User: The target is a polyketide cyclase/dehydrase from Thermaceae.

Target sequence: MEYSLESTWALAAPLEAVWVALSDLERWPAWWPVVASVQPLKPGRADGSEAVYRLGGKVELRVCGVKPPESLEFHTETVLARWTLRFEEGTTLLHLSAWGCDDRERFAQAMSAGARGLARYLGVQLLEAGSWSAPNDPSIFP

Starting antibody Fv, numbered sequentially along each chain: VH: QVQLVQSGAEVKKPGASVKVSCKAFGYTFTRYNIHWVRQAPGQGLEWVGWINPKSGETNYAQKFQGRVTMTRDTSISTAYMELSRLRSDDTAVYYCARESYMFGDLHIWGQGTMVTVSS VL: DIQMTQSPSSVSASVGDRVTIACRASESVSELLNWYQQRPGKAPQLLIYAASNLKSGVPSRFSGSGSGTDFTLTINSLQPEDFATYYCQQEYSTRQTFGGGTKLEIK

Structure prediction before any mutation:
């Protein structure tokens, strides 16, 4: 894969509210319709790093980095991904970068569902959601 | 260009076993789960199970637990389904199918393999 | 396992008609419900994934809706090539299940 898939979600929400919903992976099924379940397999460190989950009964996800309230990094067998958050003028911007995904259309559909679902879950306005591909930049993932 | 090509039709007697193959083309075999779905003559689709080709992990429908074994050979990009202790009601077309990225729908299907179980 | 009930089991309709097929799950499957078309003698083909997303290349006369336990597939302006059997399938559970199918006959 010579490119990453990117998505940005803009929510009219406080940074901390968005961070709590995102960083507690067991909450993902409550707002992200395409995530059927999240089962903890291995407890992480106090900050959540090193935790392992099984998504939808099929995919194992390992949290590799947590920098509250700004960054959540994880990988599966085939994907490396990072969420980054920033707050600007009443808006929380979530940005996902993913490497190893080879289906742009399916990625965009999953991101659209997530953005709408998170906004609905938090009771806030979704201001923007978009997805695109970008040239590979290995400096983003060590 | 992505396709799944299955082995040919089989005729078996009750009590025997059958092993159906599914060879993958045009994509990285280890990145997507392979499912098996069967269809008895004139009947609907019935999910049999899936295999993760990278790890070898499997998940089977409850009714097939103990009779079905799914395996793969990553060197030749081929998945296998073996069904033992065959009965006449196992007569069906057996399909392999591949999952889509991030979704569990069955996007790519093999052509099907007819397995006939008769005395 | 989650049971999927399709209705009707068969329907006859004319070219140009609007047809709606229902699928009900025995428990919530969220939006993780897919629709397949199977023409006689052929392997099934994906039409719709995650309740409402059309697979690339599927005609826009097909649409899906629903969430939780109740789902529908709608064909607007039925065409002769739509003669087939339609299946819903849940992927919410790791043990997936199909509905019993709906045979669409075109008069």
């Amino acid at each position: 894969m010579e490119y990453s898939l990117e998505s940005t979600w803009a929510l009219a929400a406080p940074l901390e509210a968005v961070w709590v919903a995102l960083s507690d992976l067991e909450r993902w099924p409550a707002w992200w319709p395409v995530v059927a379940s999240v089962q903890p397999l291995k407890p992480g460190r106090a900050d959540g790093s090193e935790a392992v989950y099984r998504l939808g009964g099929k995919v194992e996800l390992r949290v590799c980095g947590v920098k509250p309230p700004e960054s959540l990094e994880f990988h599966t067998e085939t994907v490396l991904a990072r969420w980054t958050l920033r707050f600007e003028e009443g808006t929380t911007l979530l940005h996902l970068s993913a490497w190893g995904c080879d289906d742009r259309e399916r990625f965009a559909q999953a991101m659209s569902a997530g953005a709408r679902g998170l906004a609905r879950y938090l009771g806030v306005q979704l201001l923007e959601a978009g997805s695109w591909s970008a040239p590979n930049d290995p400096s983003i993932f060590p | 260009q992505v396709q799944l090509v299955q082995s040919g039709a089989e005729v078996k007697k009750p009590g025997a076993s059958v092993k159906v193959s599914c060879k993958a083309f045009g994509y990285t075999f280890t990145r997507y789960n392979i499912h098996w779905v069967r269809q008895a003559p004139g009947q609907g689709l019935e999910w049999v199970g899936w295999i993760n080709p990278k790890s070898g992990e499997t998940n089977y429908a409850q009714k097939f637990q103990g009779r079905v074994t799914m395996t793969r050979d990553t060197s030749i990009s081929t998945a296998y389904m073996e069904l033992s202790r065959l009965r006449s009601d196992d007569t069906a077309v057996y399909y392999c199918a591949r999952e889509s990225y991030m979704f569990g729908d069955l996007h790519i299907w093999g052509q099907g393999t007819m397995v006939t179980v008769s005395s | 396992d989650i049971q999927m009930t399709q209705s009707p089991s068969s329907v006859s309709a004319s070219v140009g008609d609007r047809v709606t097929i229902a699928c009900r799950a025995s428990e919530s499957v969220s939006e993780l419900l897919n629709w397949y078309q199977q023409r006689p003698g052929k392997a099934p083909q994906l039409l719709i994934y995650a309740a409402s997303n059309l697979k690339s290349g599927v005609p826009s006369r097909f649409s899906g809706s629903g969430s939780g336990t109740d789902f529908t597939l709608t064909i607007n302006s039925l065409q002769p090539e739509d003669f087939a059997t339609y299946y819903c399938q849940q992927e919410y559970s790791t043990r997936q299940t199909f509905g019993g199918g709906t045979k669409l006959e075109i008069k």

Reply: All structures here are computed, and every binding outcome is a prediction drawn from a modeled interface, not a measurement.

User: What do heavy Tyr101→Asp and Met102→Phe do together? The tyrosine rests against target Val79, Cys101 and Asp103, the methionine against target Phe107 and Ala110.

Reply: They are expected to help, and this mutant becomes the running best. Heavy Phe102 keeps the methionine's partners and adds target Cys101 and Arg106, perhaps because a ring covers more surface. Heavy Asp101 hydrogen-bonds to the backbone of target Asp103, though it sits near the like charges of target Asp102 and Asp103.

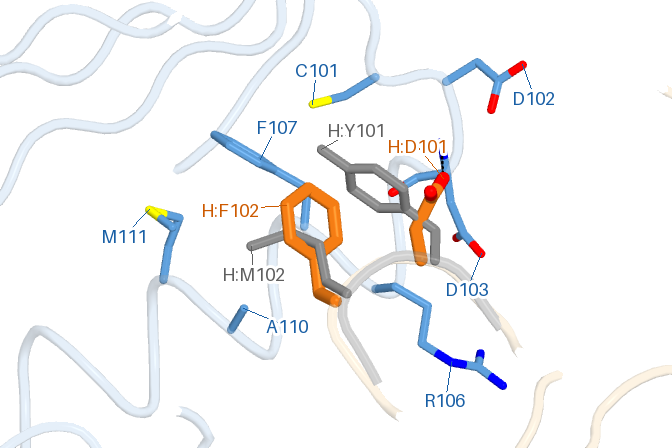
Heavy Tyr101→Asp and Met102→Phe beside target Asp103, Arg106 and Phe107, with old side chains gray, new ones orange and target residues blue. Each close-up shows one of several predicted models, with close polar atoms joined by dashes; the description keeps to bonds found in a majority of the models.

User: What about reverting with heavy Asp101→Tyr, which gives up that bond to target Asp103?

Reply: Little change is expected, so the running best stands. The tyrosine again meets target Val79, Cys101 and Asp103, while contacts elsewhere come and go. Since either residue serves, heavy Phe102 probably accounts for the earlier gain.

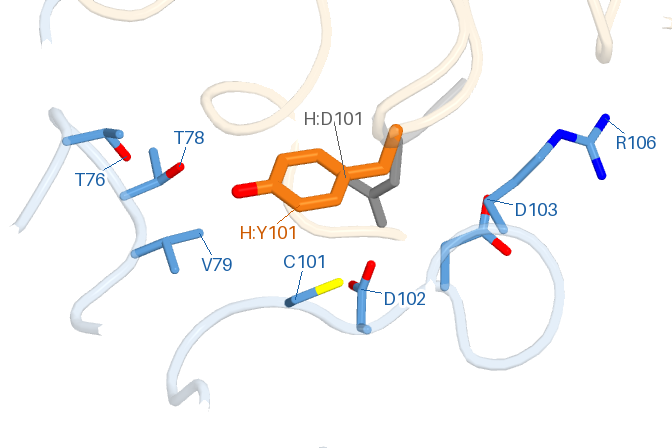
Heavy Asp101→Tyr near target Val79, Cys101 and Asp103.

User: And heavy Phe102→His with light Tyr92→Trp? The phenylalanine touches target Cys101, Arg106, Phe107 and Ala110, the tyrosine target Ala36.

Reply: This pair is expected to hurt badly and is dropped. No reliable binding arrangement emerges. Polar histidine may suit that partly greasy patch poorly, or tryptophan may be too bulky, but the effects cannot be separated.

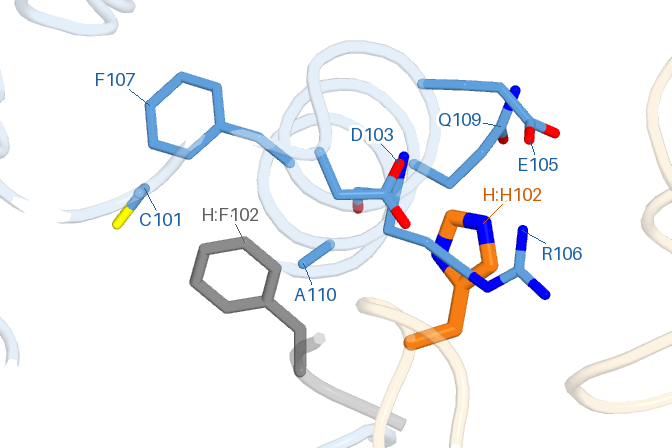
Heavy Phe102→His, overlaid on the earlier design's pose, near target Arg106, Phe107 and Ala110.

User: Heavy Glu99 forms a salt bridge with target Lys58, and light Tyr92 lies on target Ala36. What about heavy Glu99→Arg with light Tyr92→Asn?

Reply: Predicted binding is hurt severely, so neither is kept. The antibody cannot be placed with confidence. Arginine would turn attraction to the lysine into repulsion, a plausible cause, although losing the tyrosine ring may also matter.

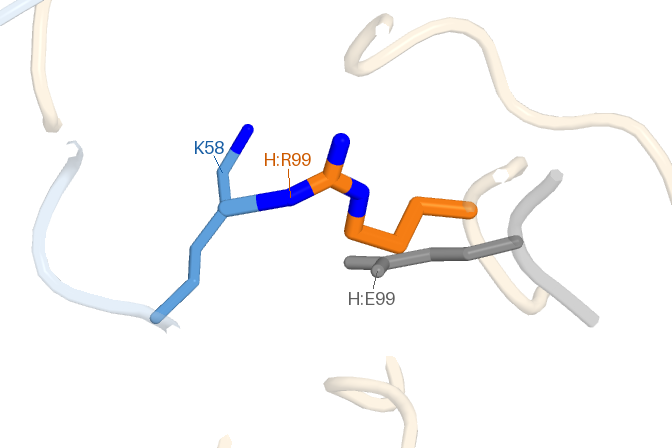
Heavy Glu99→Arg with target Lys58.

User: Heavy Asn33 only grazes target Lys58. How does heavy Asn33→Ile fare?

Reply: It is expected to help and joins the running best. Isoleucine packs against that lysine. A lysine has a long hydrocarbon stem beneath its charged tip, which likely makes a nonpolar neighbor a good complement to the salt bridge.

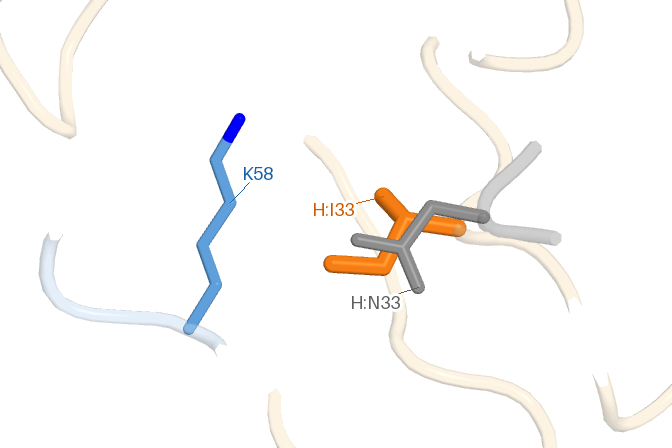
Heavy Asn33→Ile beside target Lys58.

User: What of heavy Ser100→Tyr with light Tyr49→His? The serine hydrogen-bonds to target Arg106. The tyrosine hydrogen-bonds to target Glu105 and lies along target Arg106 and Gln109.

Reply: This mutant is expected to hurt and is set aside. Heavy Tyr100 touches target Asp103 and Arg106, while light His49 touches that arginine and bonds to target Gln109. Both original hydrogen bonds disappear, and heavy Phe102 and Phe103 lose some packing, suggesting a poorer fit along the target's helix.

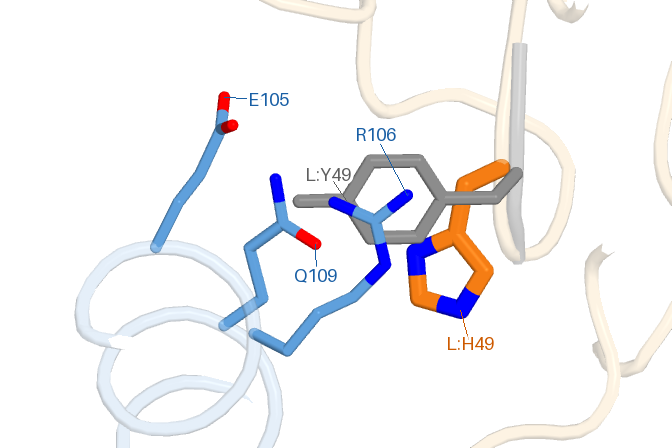
Light Tyr49→His near target Glu105, Arg106 and Gln109.

User: Suppose heavy Asp101→Tyr comes with heavy Asp105→Tyr. The first aspartate contacts target Asp103, and the second forms a salt bridge with target Arg106.

Reply: That is expected to hurt greatly, so both aspartates stay. There is no trustworthy model of the contacts. Tyrosine at heavy 101 is tolerated in an earlier mutant, so suspicion falls on the lost charge or added bulk at heavy 105.

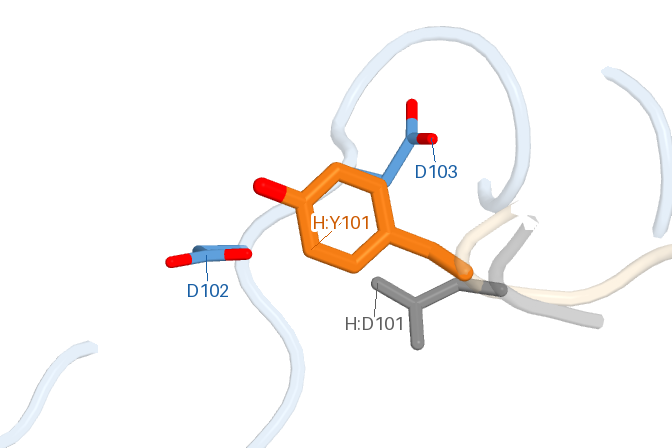
Heavy Asp101→Tyr, overlaid on the earlier design's pose, with target Asp102 and Asp103.

User: Heavy Tyr32 has no lasting target contact in the running best. What does heavy Tyr32→His do?

Reply: The prediction is essentially unchanged, and the mutation is not adopted. Histidine finds no steady partner either, which probably explains the tie.

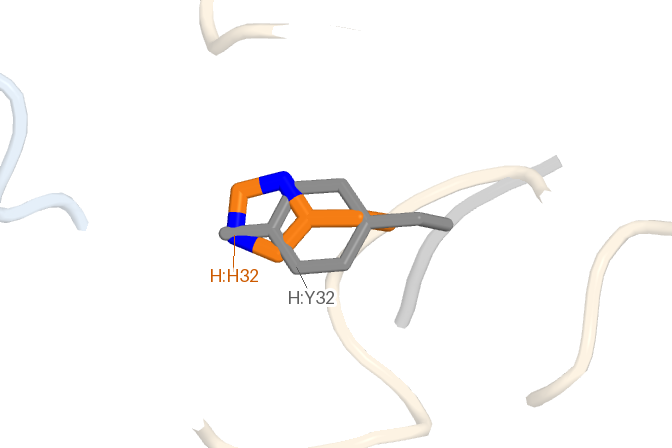
Heavy Tyr32→His, with no target residue close enough to draw.

User: How about light Glu31→Trp and Leu32→Tyr? The glutamate leans on target Pro33, the leucine on target Val34 and Ala36.

Reply: Together they are expected to hurt sharply and are discarded. The modeled complex is too uncertain to read. Two larger rings may crowd this target loop, though either alone could be responsible.

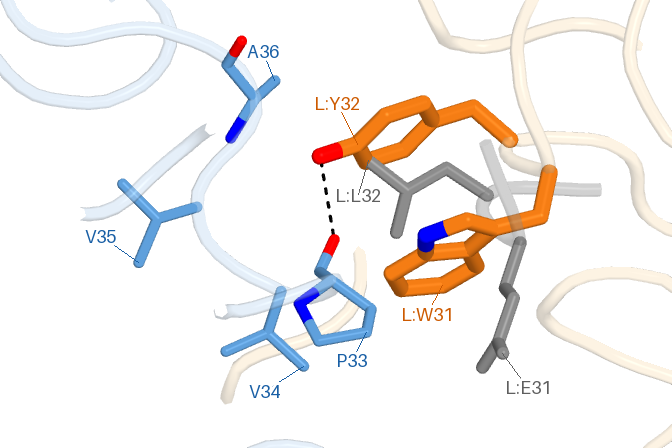
Light Glu31→Trp and Leu32→Tyr by target Pro33, Val34 and Ala36.

User: What if heavy Tyr32→His is paired with heavy His107→Arg? The tyrosine lacks a steady partner, and heavy His107 just brushes target Arg106.

Reply: The combination is expected to help, and both mutations enter the running best. Heavy Arg107 forms a salt bridge with target Glu105, heavy His32 now hydrogen-bonds to target Asp102, and heavy Arg98 pairs with target Asp103, although heavy Ser100 and Phe102 lose some contacts. Because the histidine alone is neutral, the arginine probably tips the balance by matching this acidic stretch, possibly in cooperation with it.

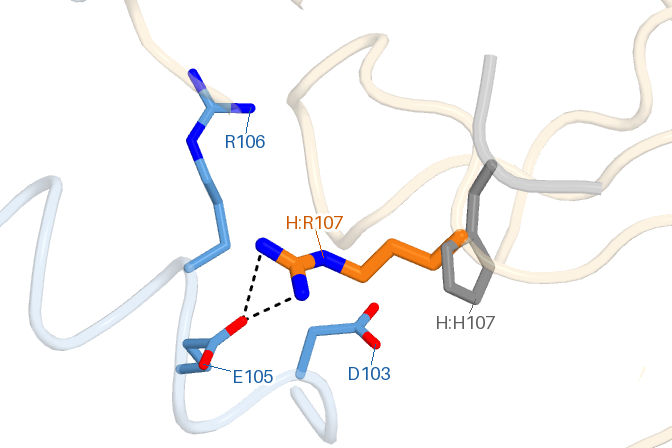
Heavy His107→Arg near target Asp103, Glu105 and Arg106.

User: Heavy Ile33 sits against target Lys58. What happens with heavy Ile33→Glu?

Reply: It is expected to hurt a great deal, so isoleucine remains. No dependable pose results, despite the opposite charges. Heavy Glu99 already pairs with that lysine, so a second acid may add repulsion while sacrificing nonpolar packing.

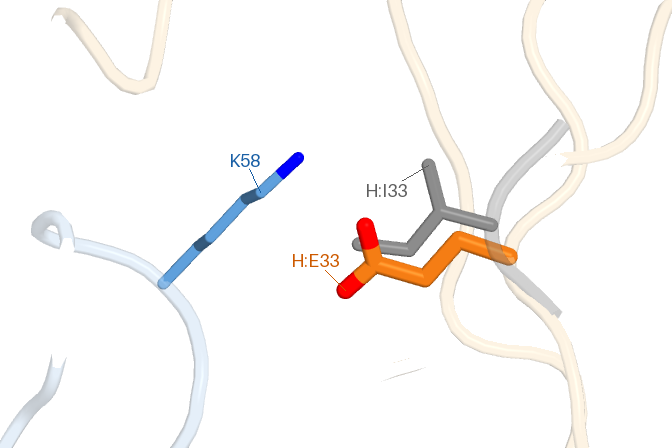
Heavy Ile33→Glu with target Lys58.

User: And heavy His32→Asn, where the histidine touches and hydrogen-bonds to target Asp102?

Reply: This is expected to hurt, and the running best keeps histidine. Asparagine makes no stable target contact, perhaps because it is too short to reach the aspartate.

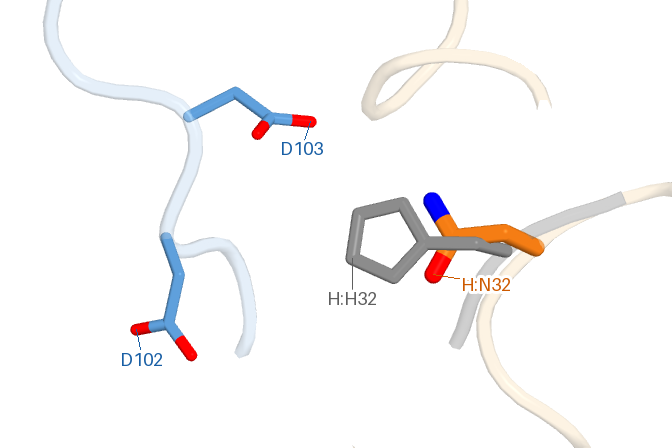
Heavy His32→Asn near target Asp102 and Asp103.

User: Light Ser56 hydrogen-bonds through its backbone to target Glu105. What about light Ser56→Thr?

Reply: It is expected to make no real difference, so serine stays. Threonine retains that bond and adds another to the same glutamate, and heavy Asn52 gains one to target Glu77. The extra bonds may simply replace bonds to water.

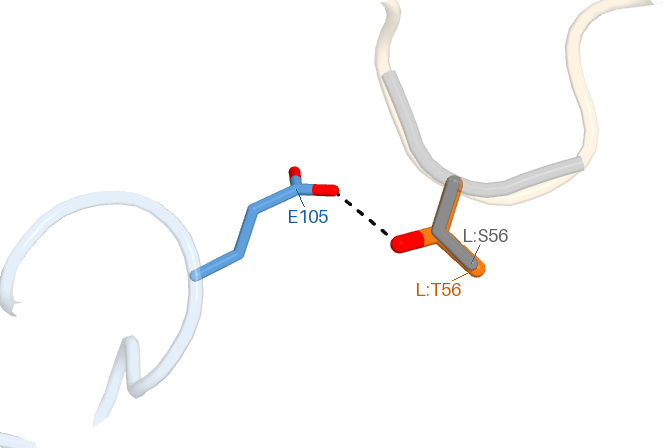
Light Ser56→Thr beside target Glu105.

User: What does heavy Glu99→Asp do, given the glutamate's salt bridge with target Lys58?

Reply: Predicted binding holds level, leaving the running best as it is. Aspartate preserves the bridge, and hydrogen bonds appear from heavy Asn52 to target Glu77 and from light Thr94 to the backbone of target Gly57. Charge seems to matter more than length here.

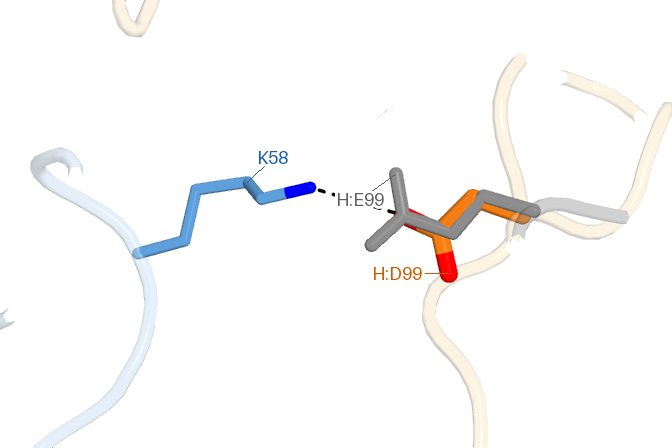
Heavy Glu99→Asp with target Lys58.

User: How do light Ser30→Arg and Tyr92→Arg fare? The serine bonds to the backbone of target Pro33, and the tyrosine covers target Ala36.

Reply: They are expected neither to help nor to hurt, and are not carried forward. Light Arg30 hydrogen-bonds to the target backbone at Pro29, Pro33, Val35 and Ala36. However, light Arg92 hardly reaches target Ala36, light Glu31 leaves target Pro33, and heavy Arg107 nears the like charge of target Arg106. Gains and losses may cancel.

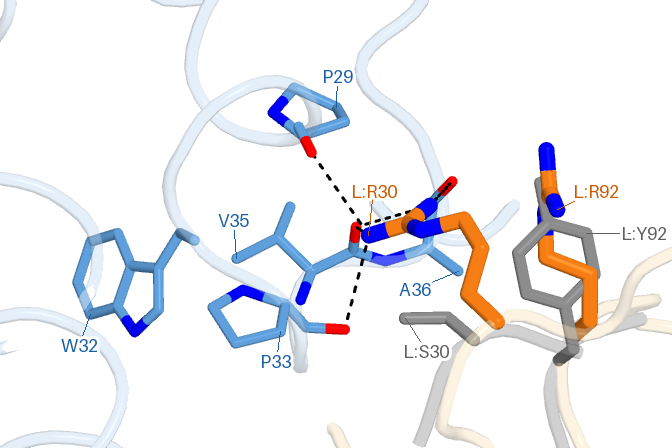
Light Ser30→Arg and Tyr92→Arg near target Pro29, Pro33, Val35 and Ala36.

User: Which design ranks best overall?

Reply: The one carrying heavy Tyr32→His, Asn33→Ile, Tyr101→Asp, Met102→Phe and His107→Arg. It is predicted to bind far better than the start, with a confidently modeled interface.

Its sequence: VH: QVQLVQSGAEVKKPGASVKVSCKAFGYTFTRHIIHWVRQAPGQGLEWVGWINPKSGETNYAQKFQGRVTMTRDTSISTAYMELSRLRSDDTAVYYCARESDFFGDLRIWGQGTMVTVSS VL: DIQMTQSPSSVSASVGDRVTIACRASESVSELLNWYQQRPGKAPQLLIYAASNLKSGVPSRFSGSGSGTDFTLTINSLQPEDFATYYCQQEYSTRQTFGGGTKLEIK

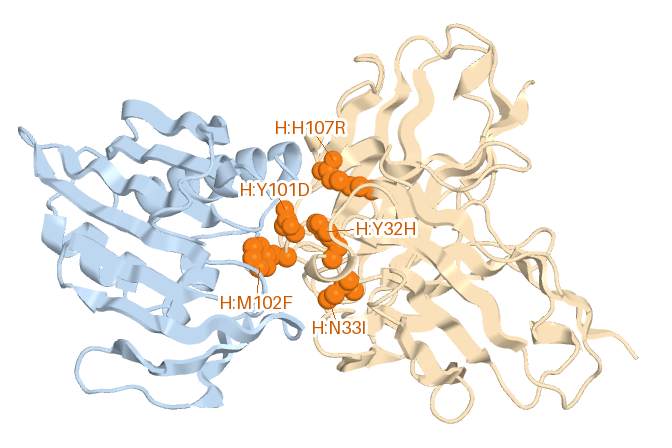
The whole final complex, with the target pale blue, the binder pale orange and side chains that differ from the start as orange spheres.

User: What does this target want from a binder?

Reply: The predictions favor matched charges supported by nonpolar packing. Around target Lys58, that means an acid of either length at heavy 99 and isoleucine at heavy 33, alongside heavy Trp50. The target's acidic Asp102, Asp103 and Glu105 suit heavy His32, Arg98 and Arg107, while target Arg106 pairs with heavy Asp105 and light Glu91. Phenylalanine is favored at heavy 102, though its modeled partners shift to target Val59, Thr76 and Val79 in the best design. Heavy 101 accepts aspartate or tyrosine.

The predictions argue against glutamate at heavy 33 and asparagine at heavy 32. On evidence from paired mutations only, they also discourage removing the acids at heavy 99 and 105, putting histidine at heavy 102 or light 49, and placing large rings at heavy 100 or light 31 and 32. Extra hydrogen bonds alone do not ensure better predicted binding.